# Side-chain swaps in a minibinder against a Pseudomonas DUF4376 protein

The target was a DUF4376 domain-containing protein from Pseudomonas.

Target sequence: MDDIYIYQYDGNRVFTSAFKVEDIYGSVPAGTNIAPPELKEGEFAQWDGFEWKKLSSYPVPVLPEPPVPDWTSLIAARRYQTETAGIELQGMQVATDDRSKLLINGAALRASREPGYTLRWKTGDGFIDLSGAQVLAMADAVADHVQRCFDREAELLTAVADGSITAEMLEQGWPQMA

Starting binder: SEEELERLKREVREIFEQISSLEHEASDVYKRKKALEEAGDFGEEYLRLAARLEELMAELERKNAELAEVYRKIRQ

The predicted pose of the binder on its target:
């Protein structure tokens, strides 16, 4: 029987280390059972909820130099960064990466159809039980967060179109992250 | 007891085997679904993959809940 590994990632979902399942005690680190690709020196792997994406640098915003900024691409990257950074809901940290959004929406669909539905939800400190109402509130909060991110993106794209866009504007006006 | 702890650890491994299988299938289905999206193909195969992905995520939710319960027992 082959060994099973957890491939752990950090707060930016970049691969850090692998652990055998047998070596995990108490709580499960953030990670996946899917192995990252082979990485050369200087390469990184970032988890998107379903697969690893290989990167040539640690994922921080890197502007193309010396050409004129591609504002549309920079704005979309900044929106996605905020969109997926997580939120705080009544003291609870809620992940908003693409996989988490899918899981939350699936749970909300069930909660909307099944009286008495409850969900055991993984947090940084372990698992908690959520009522159907709490699941719906969580899905609403995530949807509101995503909408606010896209609303800000639309505002910045208007500024691109009318020529008023600045680098400072790219760092302002986003919904507060968790 | 030490014997009970070893039983719980074996249960963890079994659940992780199931989770690993589900994650690998979900990744494959996701990649195939994305390829169809990039090709603009939203036909029957796309809908089948989308439905399968939702099923896999629901199964993963259930298995993660089982795993959480076993870890709760280990921490006691």
């Amino acid at each position: 029987m082959d060994d099973i590994y957890i491939y752990q990632y950090d707060g930016n979902r970049v691969f850090t280390s692998a652990f055998k399942v047998e070596d995990i005690y108490g709580s499960v680190p953030a990670g996946t059972n899917i192995a990252p690709p082979e990485l050369k020196e200087g390469e990184f792997a970032q988890w998107d909820g379903f697969e690893w994406k290989k990167l040539s640098s640690y994922p921080v915003p890197v502007l193309p130099e010396p050409p004129v900024p591609d504002w549309t691409s920079l704005i979309a990257a900044r929106r996605y960064q905020t969109e997926t950074a997580g939120i705080e809901l009544q003291g609870m940290q809620v992940a908003t990466d693409d996989r988490s959004k899918l899981l939350i929406n699936g749970a909300a669909l069930r909660a909307s159809r099944e009286p008495g539905y409850t969900l055991r939800w993984k947090t940084g400190d372990g698992f908690i039980d959520l009522s159907g109402a709490q699941v719906l509130a969580m899905a609403d909060a995530v949807a509101d967060h995503v909408q606010r991110c896209f609303d800000r993106e639309a505002e910045l794209l208007t500024a691109v179109a009318d020529g008023s866009i600045t680098a400072e504007m790219l760092e302002q006006g986003w919904p507060q992250m968790a | 007891s030490e014997e009970e702890l070893e039983r719980l650890k074996r249960e963890v491994r079994e659940i992780f085997e199931q989770i690993s299988s589900l994650e690998h299938e979900a990744s494959d289905v996701y990649k195939r679904k994305k390829a169809l999206e990039e090709a603009g193909d939203f036909g029957e195969e796309y809908l089948r993959l989308a439905a399968r992905l939702e099923e896999l995520m629901a199964e993963l939710e259930r298995k993660n809940a089982e795993l959480a319960e076993v870890y709760r027992k280990i921490r006691q």

All structures and outcomes here were computed, so they describe predicted binding and not measured affinity.

## 1. E17I, E23M and A68M

With the binder swaps E17I, E23M and A68M, the modelled interface deteriorated relative to the starting design. In the binder's first helix, E17 had rested against target I4, while E23 had hydrogen-bonded to target T32 and the N33 backbone and touched I34. A68, in the second helix, had no steady partner. The mutant could not be placed reliably. Methionine is a poor substitute for a hydrogen-bonding carboxylate, but any of the swaps could have been responsible.

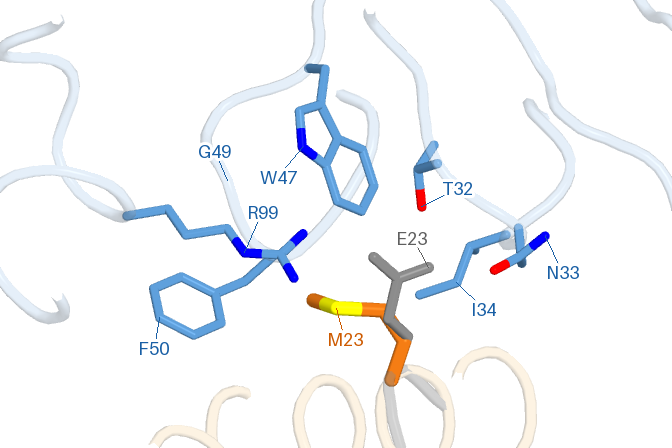
E23M overlaid on the earlier pose near target T32, N33 and I34, with the old side chain gray, the new one orange and target residues blue. Dashes in these pictures mark polar contacts in a single prediction; a bond that most other predictions lack is treated as absent in the text.

## 2. H24A, Y30F and E69F

The calculation strongly disfavored H24A, Y30F and E69F together. On the binder's first helix, H24 had lain against target I34 and Y30 against target F50; E69, on the second, made no lasting contact. Alanine removed a ring, Y30F removed a hydroxyl, and E69F probably exposed a greasy group to water. With no dependable pose, these effects could not be separated.

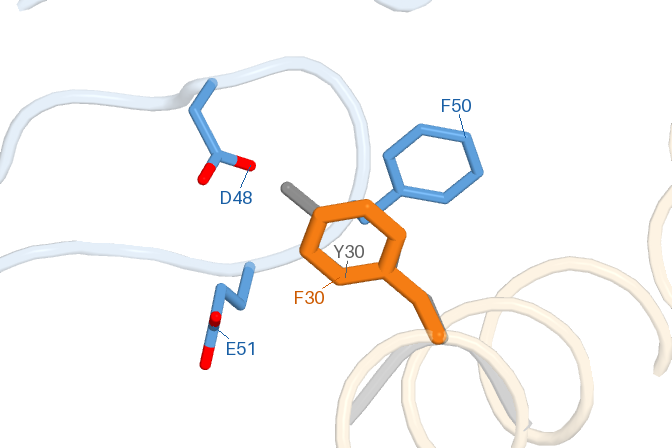
Y30F overlaid on the earlier pose beside target D48, F50 and E51.

## 3. A68L

A68L alone made the modelled interface deteriorate. Binder A68 had no regular target partner, and the mutant's position was uncertain, so the contacts offered no explanation. A larger nonpolar side chain may have been unwelcome here, which would also fit the result with methionine in the first mutant.

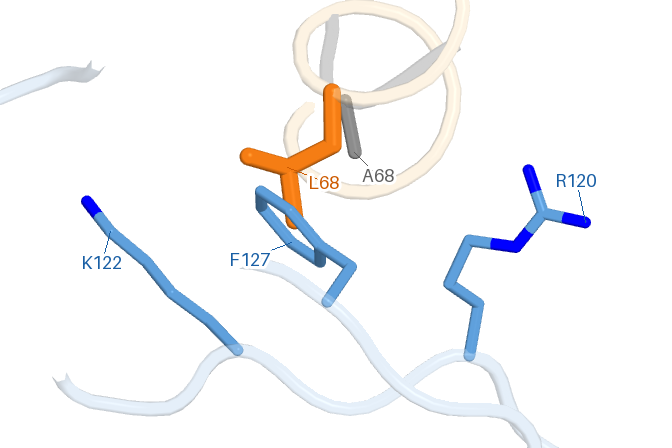
A68L overlaid on the earlier pose, with target R120, K122 and F127.

## 4. F16Y, E44P and Y71L

Combining F16Y, E44P and Y71L left the modelled interface about level with the current lead, still the starting design. Binder F16, in the first helix, had contacted target I6, V21 and V28; tyrosine retained I6 and V21. In the second helix, the smaller L71 met target Y25 instead of the I24, G26 and V28 reached by Y71. Position 44 had no steady contact either way.

Elsewhere, binder K34 gained a salt bridge to target E51, and binder I74 met target Y25. Gains and losses may have cancelled, and the swaps were not kept.

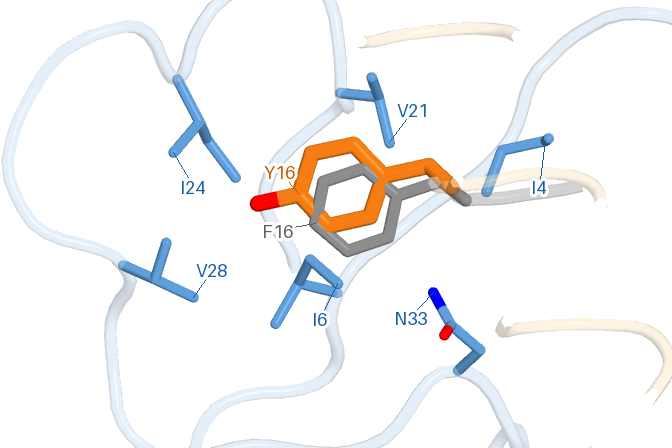
F16Y among target I4, I6, V21, I24, V28 and N33.

## 5. L53R

The single swap L53R was heavily disfavored by the calculation. From the binder's second helix, L53 had nestled against target F50, a loop residue also touched by binder Y30 and M57. The mutant yielded no trustworthy arrangement. Arginine probably disrupted this nonpolar cluster by introducing a long side chain whose charge is costly to shield from water.

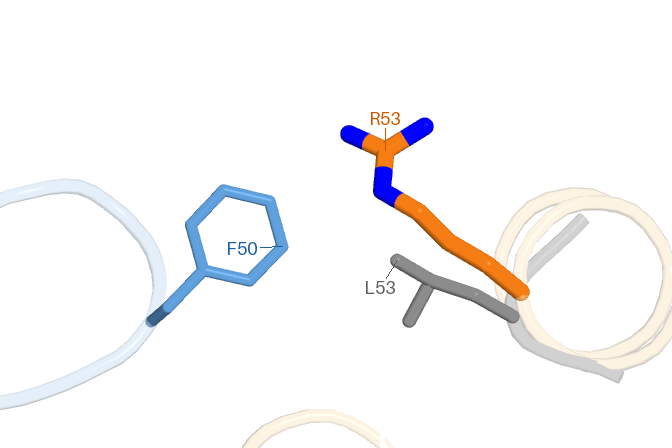
L53R beside target F50.

## 6. R13N, E23R and E61K

The modelled interface deteriorated sharply with R13N, E23R and E61K. Binder R13, in the first helix, had formed a salt bridge with target E22, hydrogen-bonded to the D2 backbone and touched M1. Asparagine lacks both its charge and its reach. E23R reversed the binder's charge beside target T32 and N33, while E61K did so at a second-helix site without a steady partner. No clear binding mode emerged, and disruption of either polar anchor was a plausible cause.

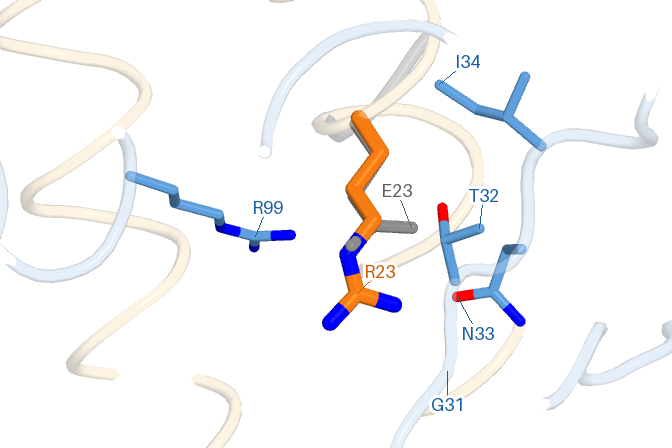
E23R overlaid on the earlier pose near target T32, N33, I34 and R99.

## 7. V12M, E17W and S27Y

V12M, E17W and S27Y, all in the binder's first helix, were strongly disfavored as a set. V12 had only grazed target V21, E17 had leaned on target I4, and S27 had hydrogen-bonded to the backbone of target F50. Every swap added bulk, and tyrosine would hold its hydroxyl much farther out than serine did. Crowding was a reasonable guess, although the mutant's placement was too uncertain to confirm it.

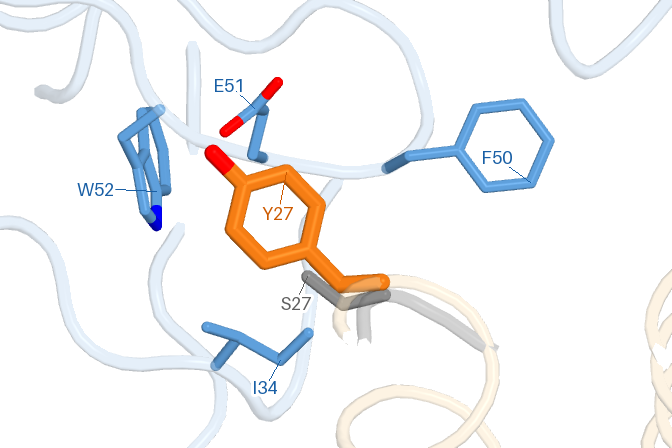
S27Y overlaid on the earlier pose near target I34, F50, E51 and W52.

## 8. K9D, E23D and Y30L

A large deterioration of the modelled interface followed K9D, E23D and Y30L. These first-helix swaps shortened binder side chains that had reached target Y25, the T32–I34 loop and F50, respectively. The mutant had no reliable pose. Aspartate preserved the charge of E23 but may have fallen short of its hydrogen-bond partners. Like the earlier swaps at that position, however, it came with other changes and could not be blamed alone.

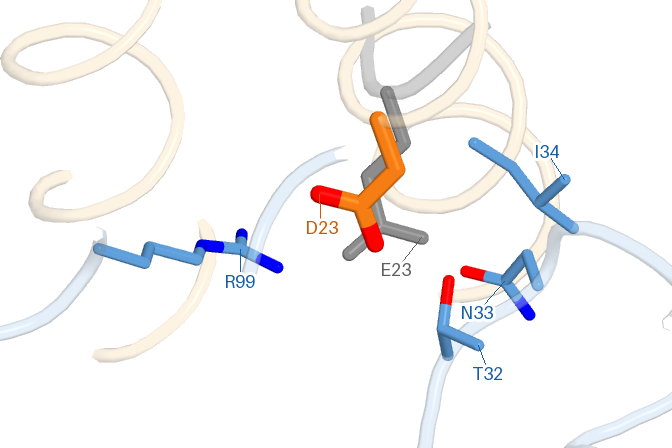
E23D overlaid on the earlier pose near target T32, N33, I34 and R99.

## 9. A68S

The calculation was essentially indifferent to A68S. Neither alanine nor serine at this binder position held a target contact, although binder K9 lost touch with target Y25. Set beside A68L, the result suggested that a small side chain was easier to accommodate here. The starting design remained the current lead.

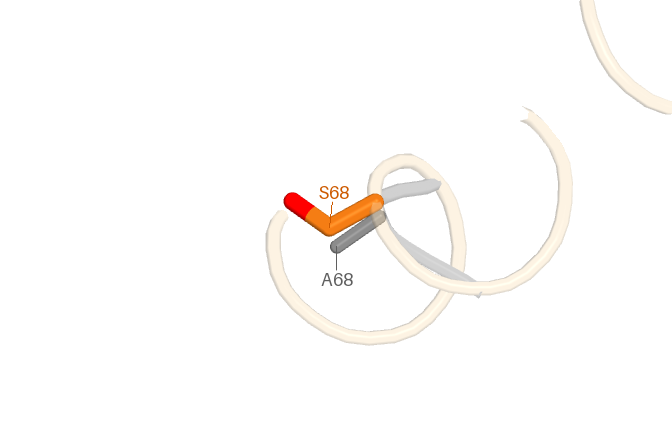
A68S with the old binder overlaid on the new pose and no target residue close enough to draw.

## 10. M57Y

On its own, M57Y was disfavored by the calculation. Binder M57 had pressed against target F50 one helical turn from L53, and the mutant could not be positioned with confidence. Aromatic rings often pair well, but a rigid tyrosine may have fitted this space less readily than a flexible methionine.

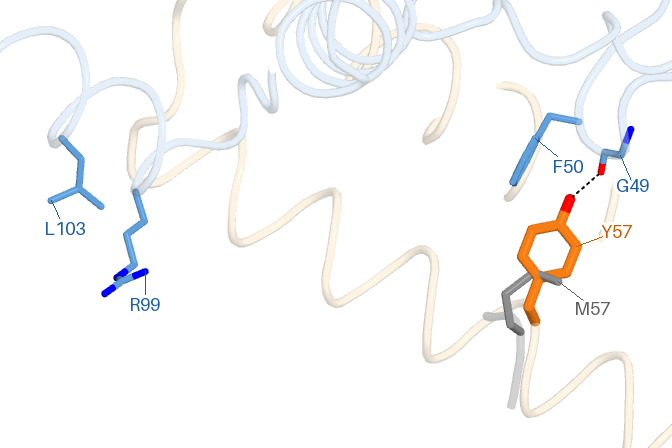
M57Y near target G49, F50, R99 and L103.

## 11. F16Y

With F16Y as the only swap, the modelled interface improved, and this mutant became the current lead. Binder Y16 kept target I6 and V21 but lost V28. The contacts of binder K9 with target Y25 and binder Y71 with target G26 also disappeared, so the contacts did not explain the gain.

Tyrosine preserves the ring while adding a polar tip, which might suit the edge of a nonpolar patch. Its benefit had apparently been masked by E44P, Y71L or both in the fourth mutant.

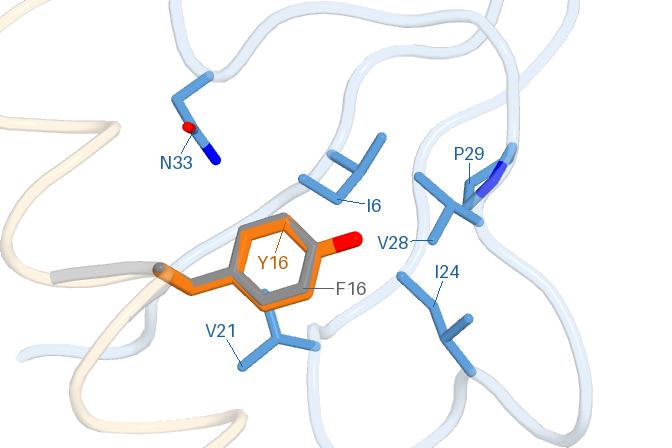
F16Y near target I6, V21, I24 and V28, with the old binder overlaid on the new pose.

## 12. R13A, F42L and E44Q

Adding R13A, F42L and E44Q to the current lead made the modelled interface deteriorate steeply. Binder R13 had engaged target E22, I4 and the D2 backbone. F42, in the binder's connecting loop, had lain on target helix residues S73 and A76, while nearby E44 only brushed target Y80. No convincing pose remained. Alanine could supply neither the salt bridge nor the side-chain hydrogen bond of R13, though losing the F42 ring may also have mattered.

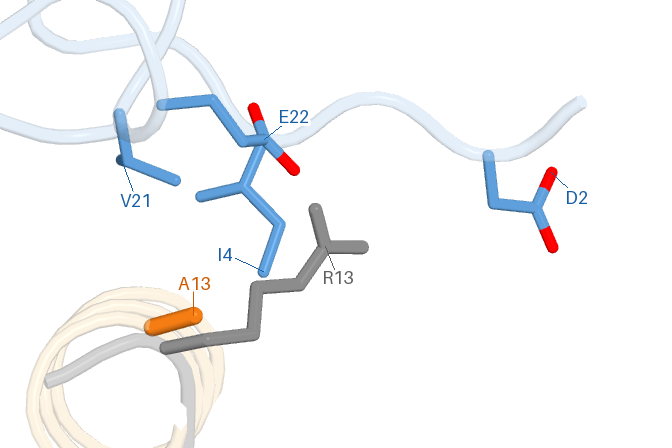
R13A overlaid on the earlier pose near target D2, I4, V21 and E22.

## 13. E6A, N64Y and Y71F

The calculation strongly favored E6A, N64Y and Y71F, and all were carried forward. Binder position 6, in the first helix, had no steady partner before or after. In the second helix, N64 had also lacked one, but Y64 reached target V28. Binder Y71 had touched only V28 in the current lead, whereas F71 also met target I24 and S27.

Binder Y16 gained target I24, and binder R75 lost target G26. Binder E44 settled against target Y80, though near the like charge of target D98. Fuller aromatic coverage of the target's I24–V28 loop probably helped, but no swap was isolated.

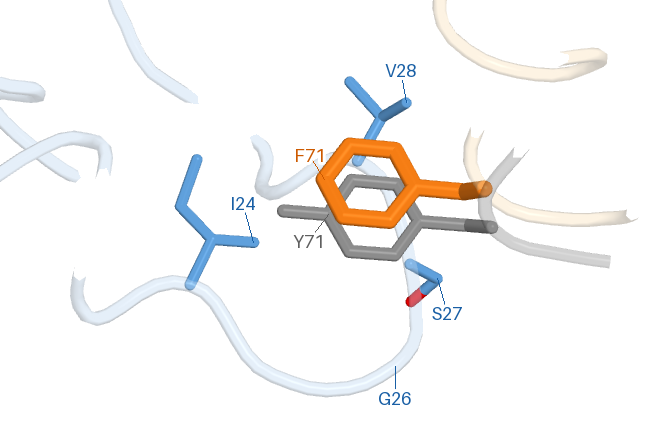
Y71F against target I24, G26, S27 and V28.

## 14. Y16G, A68V and R75L

Y16G, A68V and R75L were together strongly disfavored. Binder Y16 had covered target I6, V21 and I24, A68 had skimmed target V28, and R75, near the binder's end, had hydrogen-bonded to the target G26 backbone. The mutant's pose was unresolved. Glycine removed the ring and tends to loosen helices, valine added bulk at position 68, and leucine could not donate the hydrogen bond. Any of these could have contributed.

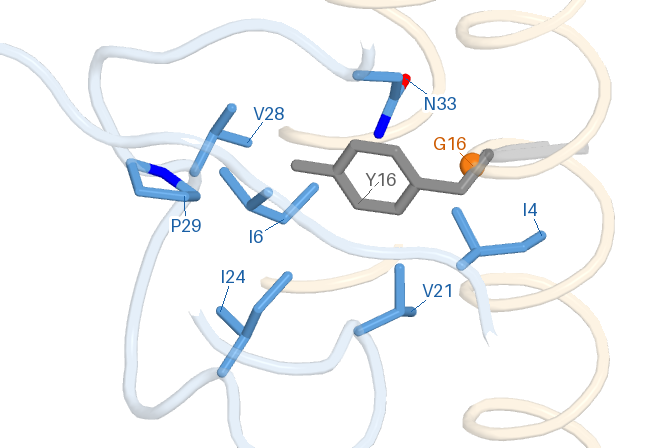
Y16G overlaid on the earlier pose near target I6, V21, I24 and V28.

## 15. S21P

S21P improved the modelled interface and joined the current lead. Neither serine nor proline at this site in the binder's first helix had a steady target contact. Elsewhere, binder H24 gained target N33, binder E44 hydrogen-bonded to target Y80, and binder F71 reached target G26, while binder E23 lost target I34. Proline usually strains or bends a helix, so it may have acted indirectly by adjusting how other side chains met the target.

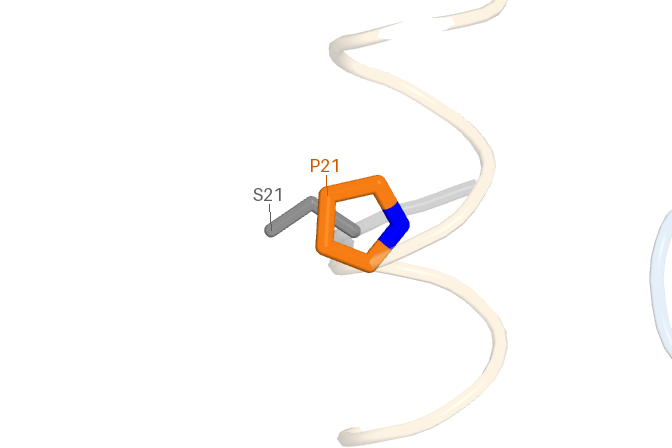
S21P, with no target residue close enough to draw.

## 16. F71Q

The modelled interface deteriorated greatly with F71Q, and the swap was dropped. Binder F71 had spanned target I24, G26, S27 and V28, but glutamine retained only V28. Binder E23 regained target I34. Farther away, binder K33 lost its salt bridge to target D70, and binder F42 lost both its contact with target T72 and its backbone hydrogen bond to R79. A flexible polar amide probably covered the target loop poorly, with effects that spread across the interface.

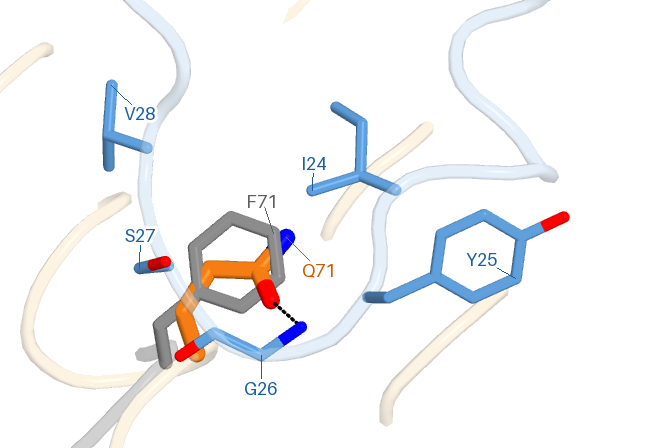
F71Q beside target I24, Y25, G26, S27 and V28.

## The final design and the target's preferences

The best design overall was the fifteenth mutant, carrying E6A, F16Y, S21P, N64Y and Y71F. The calculation strongly favored it over the start and modelled its interface with confidence.

Final binder: SEEELARLKREVREIYEQISPLEHEASDVYKRKKALEEAGDFGEEYLRLAARLEELMAELERKYAELAEVFRKIRQ

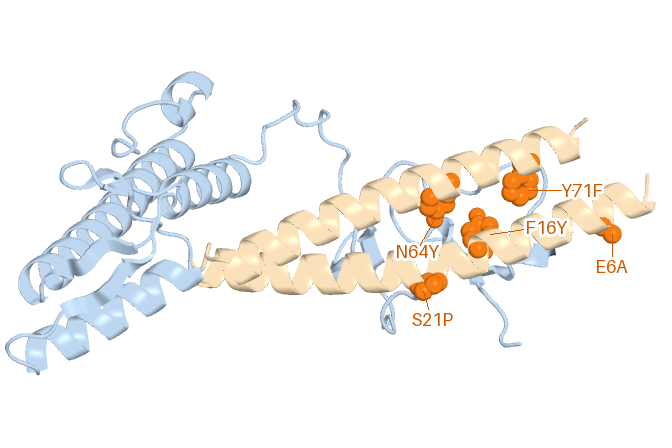
The final complex, with the target pale blue, the binder pale orange and side chains that differ from the start as orange spheres.

The predictions favored aromatic coverage of the target's I6, V21 and I24–V28 surface by binder Y16, Y64 and F71. Single swaps supported tyrosine over phenylalanine at 16 and phenylalanine over glutamine at 71. Around target F50, they favored keeping the nonpolar L53 and M57, which sat there with binder Y30. Binder F42, Y46 and L47 added nonpolar contacts along the target's T72–Y80 helix, although their individual worth was not established.

The favored models also retained polar anchors: the long, positive binder R13 at target E22 and D2, the carboxylate of E23 at target T32 and N33, and the small hydroxyl side chain of S27 at the target F50 backbone. Every mutant altering these was disfavored, but always alongside other swaps. Binder K33 at target D70 and binder R75 at target G26 supplied further polar links.

The calculations argued most directly against arginine at binder position 53, tyrosine at 57, glutamine at 71 and leucine at 68, where small residues were tolerated. They favored proline at 21 in this particular binder, a result that should not be assumed for other helices.